Scientist: This site on an ArsR family transcriptional regulator from Rhodocyclales mixes oily helical side chains with charged ones. How does a nanobody cover the former while keeping the latter paired or solvated?

The target is: MSTTAEREATRIRRRAILSVLLFADVQTMPVRRLRDELEALYGQVVTVDRVRADVLWLADVGLVRAGADVAALTEDGRDVVLERKPMPGEA

The starting binder is: QLQLVESGGGLVQAGGSMRLSCAASGTISGLSVGWHRQAPGKQRELVAKILKSKTIYDDSVKGRFTISRDNTKNTVYLQMNSLKVEDTAVYYCAAYDPLGGPPKYWGQGTQVTVSS

The predicted pose of the binder on its target:
């Protein structure tokens, strides 16, 4: 059921999550706060469950550390936001 | 189609200051805008990015550079203070996709040369 448009939207949202973490310049951020910041900064209205799933995916590819409903940016995740590395799945 | 034009570059002595401008051909108020630079023989790197009132900076420029925007003029600025020889590069303005993502529009670049 995943279309090209849905895959692109998911990729954009995941990059926005990394950007929010770097913009905040904090060690960790609760998933609920991350959802709120996506709306405030990017106008993306999504559920906490969607953000939680995105955080788990980002953790699996090594761009965040996930734990106890929080996310923290890794050095690799920082490098993606700073455009030193491509986002996984970006062509 | 959005066009970006950088200006304000030139020659400056180390320790000096310079302000770069990035003029957009259309509305940028909802966009993230960033300044990148490319020194000779090096890859282009993000220097600073602004979205609404939020900013990020590369560690090498924190405390010395300030990115700002004037939405009424569709212009983004980079104020560069305490310039170092290492800041010598071509500086590029980039506008991003509204929902995030990689840079979508690039300017032609403006040369900044810092002499000792």
């Amino acid at each position: 059921m995943s279309t090209t448009a849905e895959r692109e939207a998911t990729r954009i949202r995941r990059r926005a999550i990394l950007s929010v973490l770097l913009f905040a310049d904090v060690q960790t951020m609760p998933v609920r706060r991350l959802r709120d910041e996506l709306e405030a900064l990017y106008g993306q209205v999504v559920t906490v469950d969607r953000v939680r799933a995105d955080v788990l995916w980002l953790a699996d590819v090594g761009l965040v550390r996930a734990g106890a409903d929080v996310a923290a940016l890794t050095e690799d995740g920082r490098d993606v936001v700073l455009e030193r590395k491509p986002m996984p799945g970006e062509a | 189609q959005l066009q970006l034009v950088e200006s304000g570059g030139g020659l400056v002595q180390a320790g000096g200051s310079m302000r770069l401008s990035c003029a957009a051909s259309g509305t940028i108020s909802g966009l993230s805008v960033g300044w990148h630079r490319q020194a000779p023989g090096k890859q282009r790197e993000l220097v600073a990015k602004i979205l609404k009132s939020k900013t990020i900076y590369d560690d090498s420029v924190k405390g010395r550079f300030t990115i700002s925007r004037d939405n009424t003029k569709n212009t983004v600025y980079l104020q560069m203070n305490s310039l170092k020889v290492e800041d010598t590069a071509v500086y590029y303005c980039a506008a991003y996709d509204p929902l995030g993502g990689p840079p979508k529009y690039w300017g032609q670049g403006t040369q900044v040369t810092v002499s000792s």

Colleague: We can compare variants, numbering each chain sequentially rather than by an antibody scheme. All structures and outcomes here are model predictions, plausible but untested by experiment.

Scientist: What does K49I+K54W+G101V do to the starting binder?

Colleague: Predicted affinity falls sharply. Originally K54 rests against target F23 and L41, while K49 and G101 only graze the surface. The variant has no reliable pose, and I cannot single out a substitution.

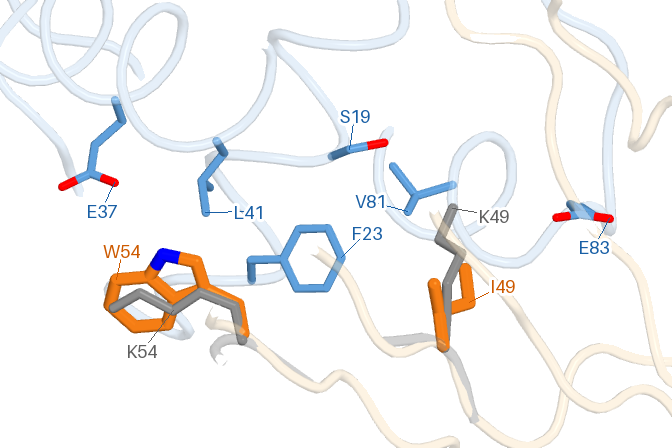
K54W and K49I overlaid on the earlier pose near target S19, F23 and L41, with old side chains gray, new ones orange and target residues blue. Dashes in these pictures mark polar contacts in a single prediction; some don't hold up in repeat predictions, and the text doesn't count them.

Scientist: And L51F+Y57T+P102K?

Colleague: It comes out far behind the start in the prediction. L51 in CDR2 lies against target L41 and Y42, whereas Y57 and P102 make little or no contact. Phenylalanine might crowd that patch, but with combined substitutions and no dependable pose, that is conjecture.

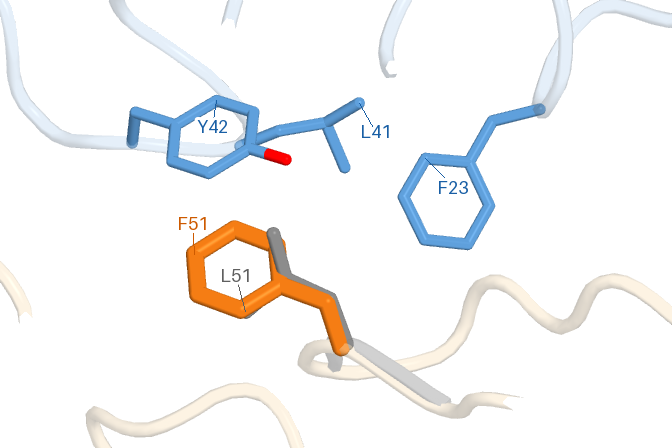
L51F overlaid on the earlier pose beside target F23, L41 and Y42.

Scientist: What about L99G, in CDR3?

Colleague: Predicted affinity is about unchanged, so the start remains the running best. Both residues hydrogen-bond to target Q44 through their own backbone, which probably makes the side chain dispensable.

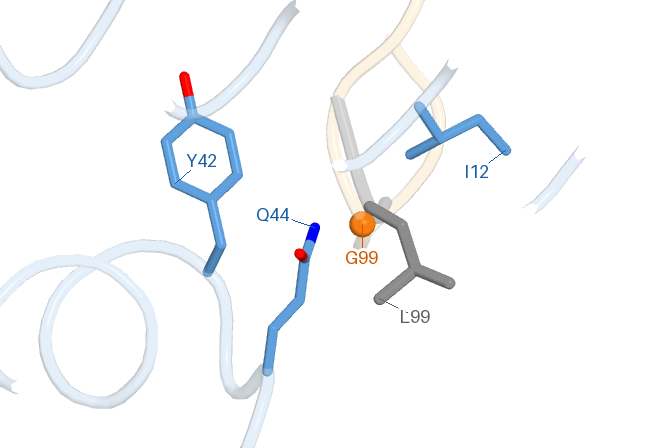
L99G near target I12, Y42 and Q44.

Scientist: How does L51I compare?

Colleague: It draws level in the prediction and is not kept. Isoleucine retains target L41 and Y42 and adds F23. Binder E45 also pairs with target R84, and binder P102 settles against target R15, without net benefit.

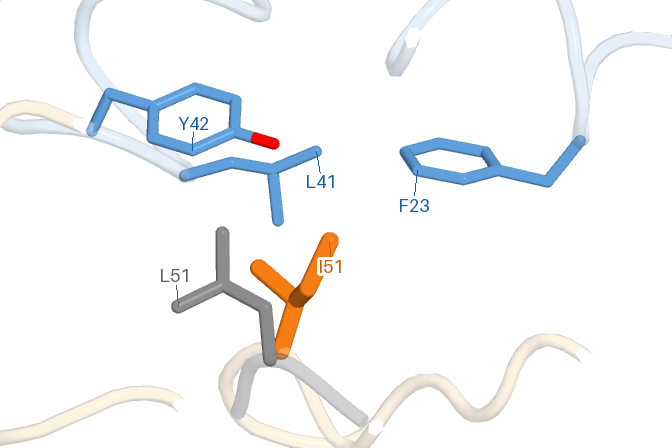
L51I beside target F23, L41 and Y42.

Scientist: What happens with Y96P?

Colleague: A large predicted loss. Y96 in CDR3 leans on target E83 and hydrogen-bonds to it, while the variant cannot be placed with confidence. Proline lacks a backbone NH and may distort the base of the loop.

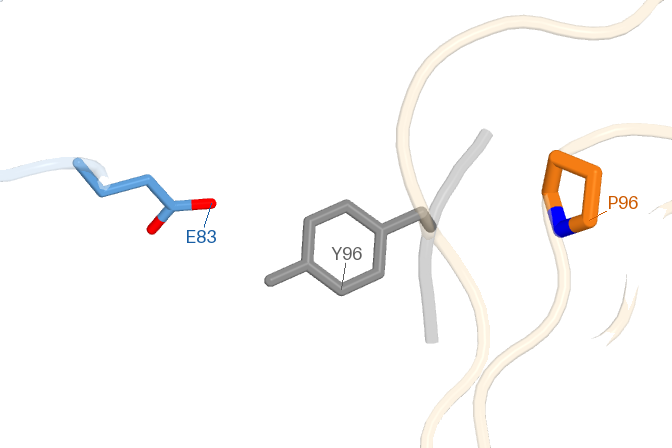
Y96P near target E83.

Scientist: And Y96E?

Colleague: Predicted affinity rises, making this the running best. Glutamate gives up the contacts with target E83 and merely brushes target Y42, but binder K49 gains a hydrogen bond to target S19. The benefit may therefore be indirect, perhaps through positioning that lysine.

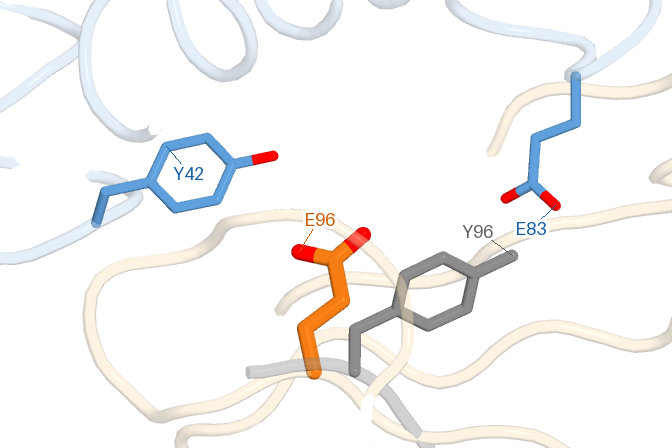
Y96E with target Y42 and E83.

Scientist: With E96 carried forward, what does I56L+P98Y+G101M do?

Colleague: The modelled interaction gets much weaker. L56 keeps isoleucine's partners, M101 stays peripheral, and Y98 meets target I12 where proline skimmed target Y42. The pose shifts, bringing binder L99 against that tyrosine but breaking the bonds from binder K49, D59 and L99 to target S19, R78 and Q44, respectively. Those losses plausibly outweigh the new packing.

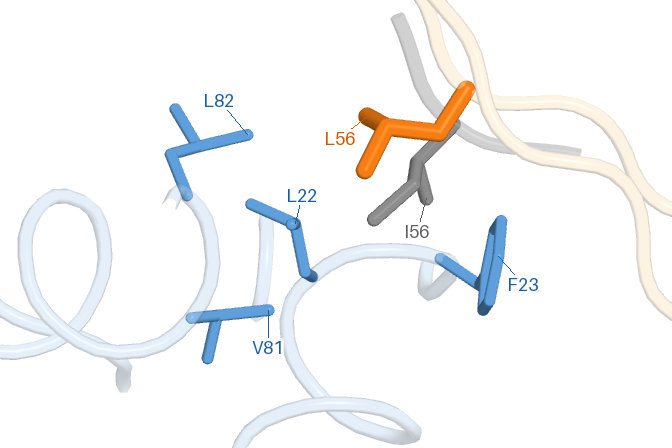
I56L among target L22, F23, V81 and L82.

Scientist: How does L51E fare?

Colleague: It is expected to be a far weaker binder, with no trustworthy pose. In the running best, L51 nestles against target F23, L41 and Y42. Burying a carboxylate there would probably strip away its water without supplying a countercharge.

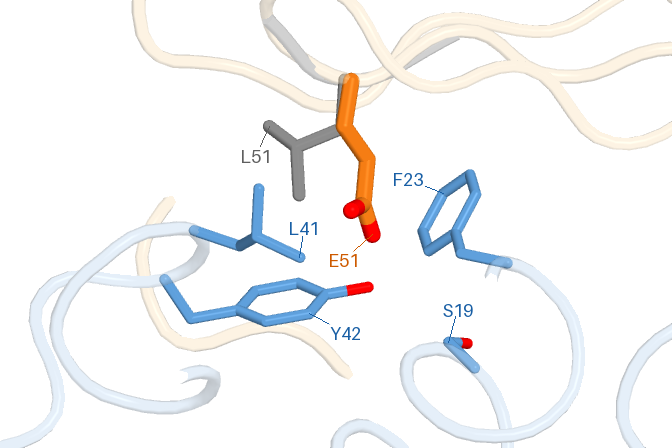
L51E overlaid on the earlier pose near target F23, L41 and Y42.

Scientist: What about K54W alone?

Colleague: Predicted affinity falls steeply, and the placement becomes uncertain. Lysine's flexible hydrocarbon stem lies along target F23 and L41, where a rigid indole may not fit. This substitution could account for the first trial's result, though its companions there may also matter.

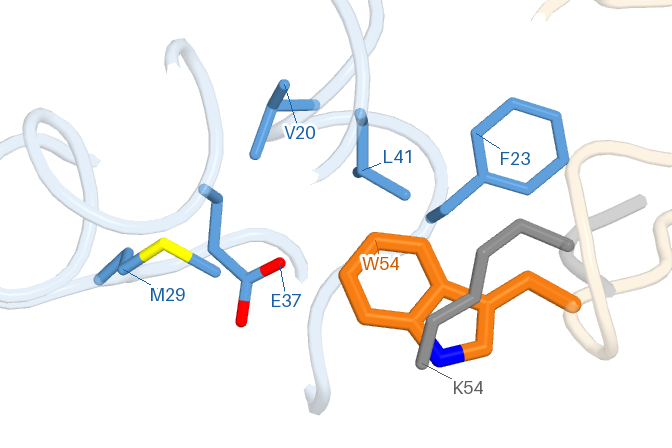
K54W near target F23, E37 and L41.

Scientist: And I56L alone?

Colleague: It comes out behind in the prediction. This CDR2 position still touches target L22 and F23, but binder H36 loses its hydrogen bond to target E83, and binder L51 leaves target F23. Moving the side chain's branch seems to disturb the surrounding fit.

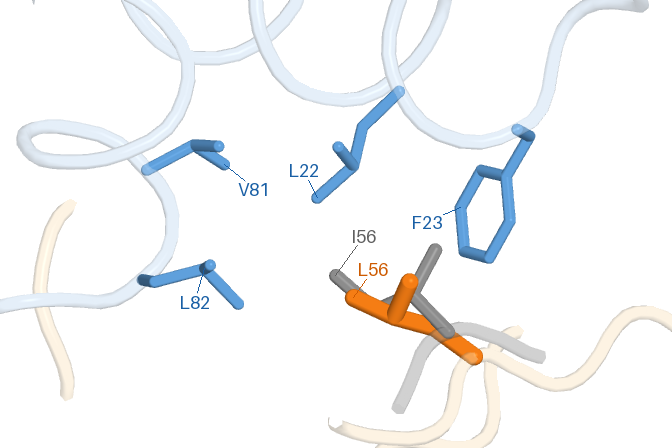
I56L beside target L22, F23, V81 and L82.

Scientist: What does P102V do?

Colleague: It brings a large predicted loss and no settled pose. P102 only grazes target R15, so contact explains little. Its ring may instead hold CDR3 in shape.

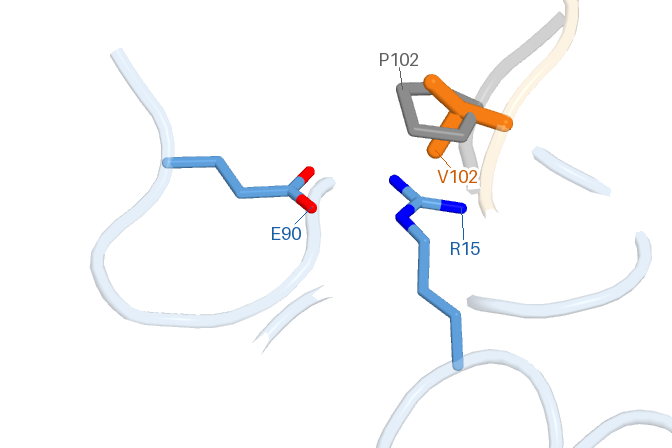
P102V overlaid on the earlier pose near target R15 and E90.

Scientist: How about S53G, in CDR2?

Colleague: The modelled interaction gets stronger, and G53 joins E96 in the running best. Neither serine nor glycine steadily touches the target. Binder K49 now reaches target F23, although K54 leaves target L41 and binder K62 approaches the similarly charged target R78. Glycine's backbone freedom may let the loop seat better.

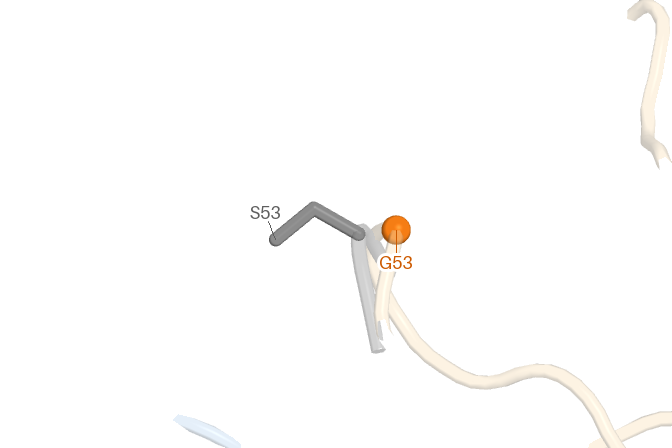
S53G, with no target residue close enough to draw.

Scientist: What follows from D58E+P98D+L99K?

Colleague: A predicted gain, and all three enter the running best. E58 preserves aspartate's salt bridge to target R84, while D98 loses proline's faint touch on target Y42. K99 drops leucine's packing on target Q44, keeps the backbone hydrogen bond to it, and adds a bond to target G43's backbone. Framework L46 also gains a main-chain hydrogen bond with target L82. These bonds may help, but the trial isolates no substitution.

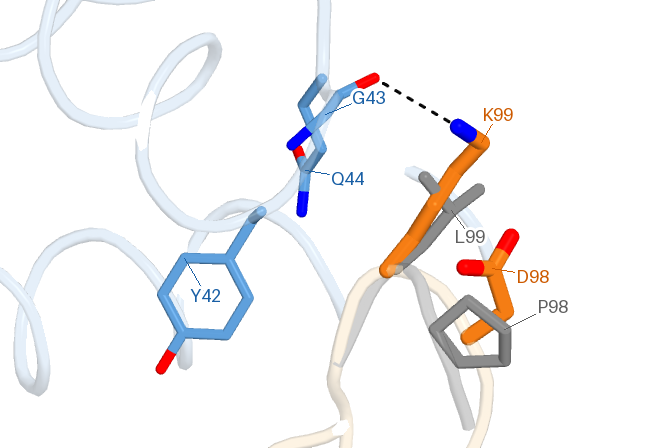
L99K and P98D near target Y42, G43 and Q44.

Scientist: What does I56L do in this background?

Colleague: Predicted affinity holds roughly steady, so I56 stays. Leucine again covers target L22 and F23, now with added contacts from binder Q43, K54 and E58 to target E83, L41 and L82, respectively. Its cost apparently depends on the surrounding sequence.

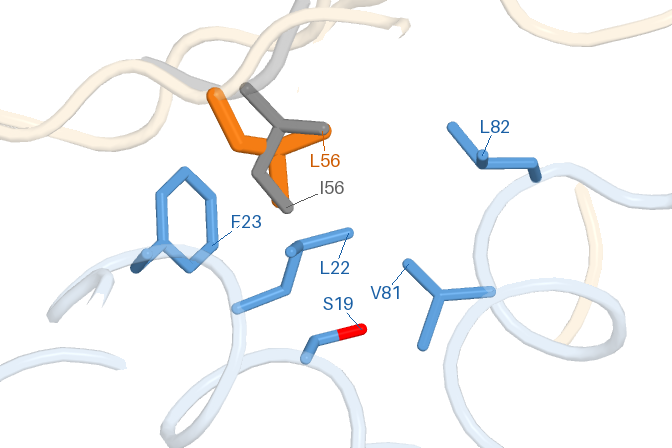
I56L with target S19, L22, F23 and L82.

Scientist: And L51M?

Colleague: It falls far behind in the prediction. Methionine touches target F23, L41 and Y42 just as leucine does. Binder H36 loses its bond to target E83, though K62 also moves away from target R78. The contacts hardly explain so large a drop, but methionine's greater flexibility may contribute.

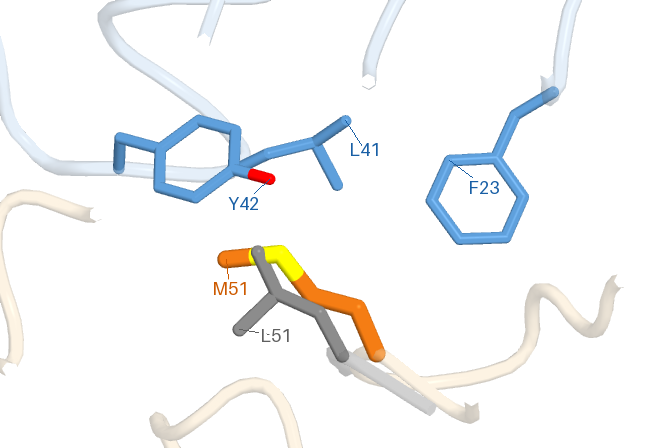
L51M against target F23, L41 and Y42.

Scientist: How does I50V+L51V+Y57F compare?

Colleague: The modelled interaction gets far weaker. V51 keeps leucine's partners, while binder positions 50 and 57 lose marginal contacts. K54 regains target L41, but K49 leaves target F23 and K52 loses its bond to target A40's backbone. Smaller side chains might support CDR2 less well, though their effects cannot be separated.

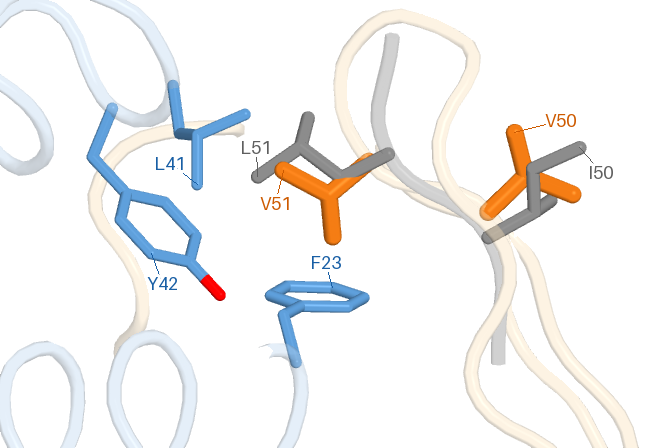
L51V and I50V near target F23, L41 and Y42.

Scientist: What about the reversal, E96Y?

Colleague: Predicted affinity falls. Tyrosine recovers its contacts with target E83, and K54 regains target L41, but the bonds from binder K49 to target S19 and binder L46 to target L82 disappear. Again, glutamate's value seems to lie in the contacts it permits elsewhere.

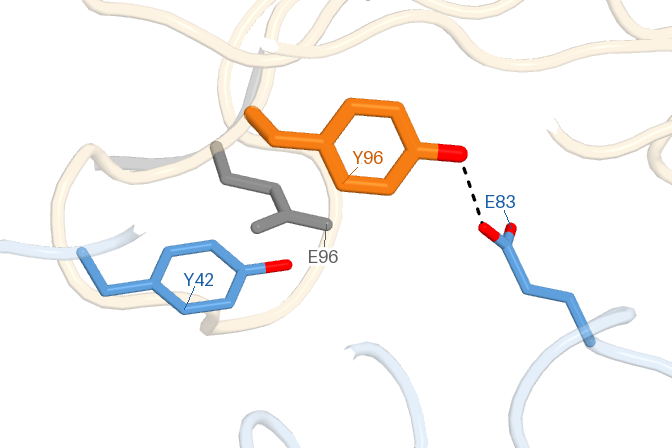
E96Y with target Y42 and E83.

Scientist: What happens with L51F+K54H+P103L?

Colleague: This is expected to be a much weaker binder, and no reliable pose emerges. Beforehand, L51 and K54 both cover target F23, and P103 skims target E83. Both trials containing L51F fare badly, which suggests crowding, but neither tests it alone.

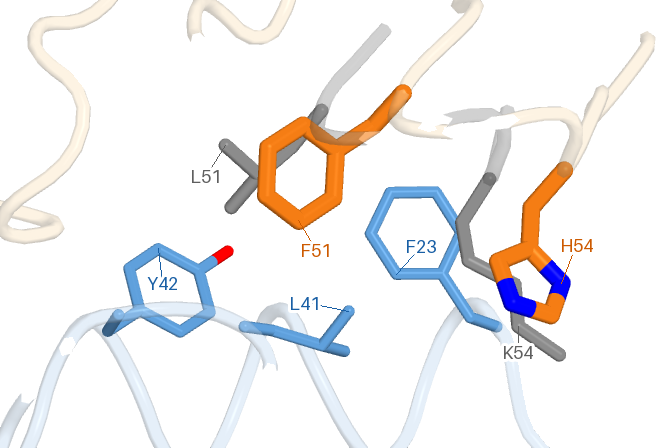
L51F and K54H overlaid on the earlier pose beside target F23, L41 and Y42.

Scientist: And E96I?

Colleague: The predicted loss is large, leaving the binder without a convincing placement. Glutamate's light touch on target Y42 explains little. Since tyrosine and glutamate support a pose while proline and isoleucine do not, this position may need a longer side chain with a polar tip.

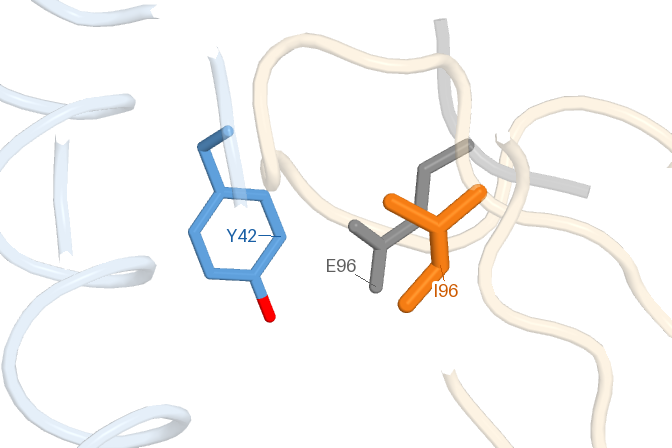
E96I near target Y42.

Scientist: Which design is best overall?

Colleague: The one carrying S53G+D58E+Y96E+P98D+L99K. It comes out far ahead of the start in the prediction, with a confidently modelled interface.

Its sequence is: QLQLVESGGGLVQAGGSMRLSCAASGTISGLSVGWHRQAPGKQRELVAKILKGKTIYEDSVKGRFTISRDNTKNTVYLQMNSLKVEDTAVYYCAAEDDKGGPPKYWGQGTQVTVSS

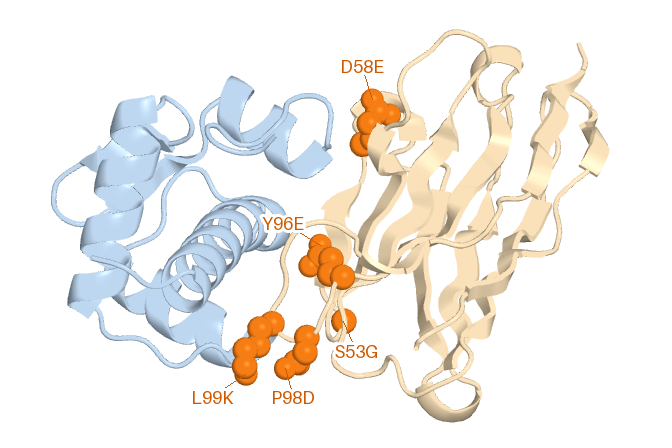
The whole final complex, target pale blue and binder pale orange, with side chains that differ from the start as orange spheres.

Scientist: So what does this target want from a binder?

Colleague: The predictions favor a closely fitted CDR2 over target L22, F23, L41 and Y42. On the binder, that means leucine or isoleucine at 51, isoleucine as the safer choice at 56, a flexible lysine at 54 and glycine at 53.

Polar contacts surround that patch. Binder K49 bonds to target S19, K52 to the backbone of target A40 and L41, and K99 to target G43 and Q44. Acidic E58 and D59 pair with target R84 and R78, while framework H36 and L46 hold target E83 and L82. In CDR3, the predictions prefer glutamate at 96 and proline at 102, possibly for the structure they support.

They argue against glutamate or methionine at binder position 51, tryptophan at 54, proline or isoleucine at 96 and valine at 102, and less certainly against phenylalanine or valine at 51.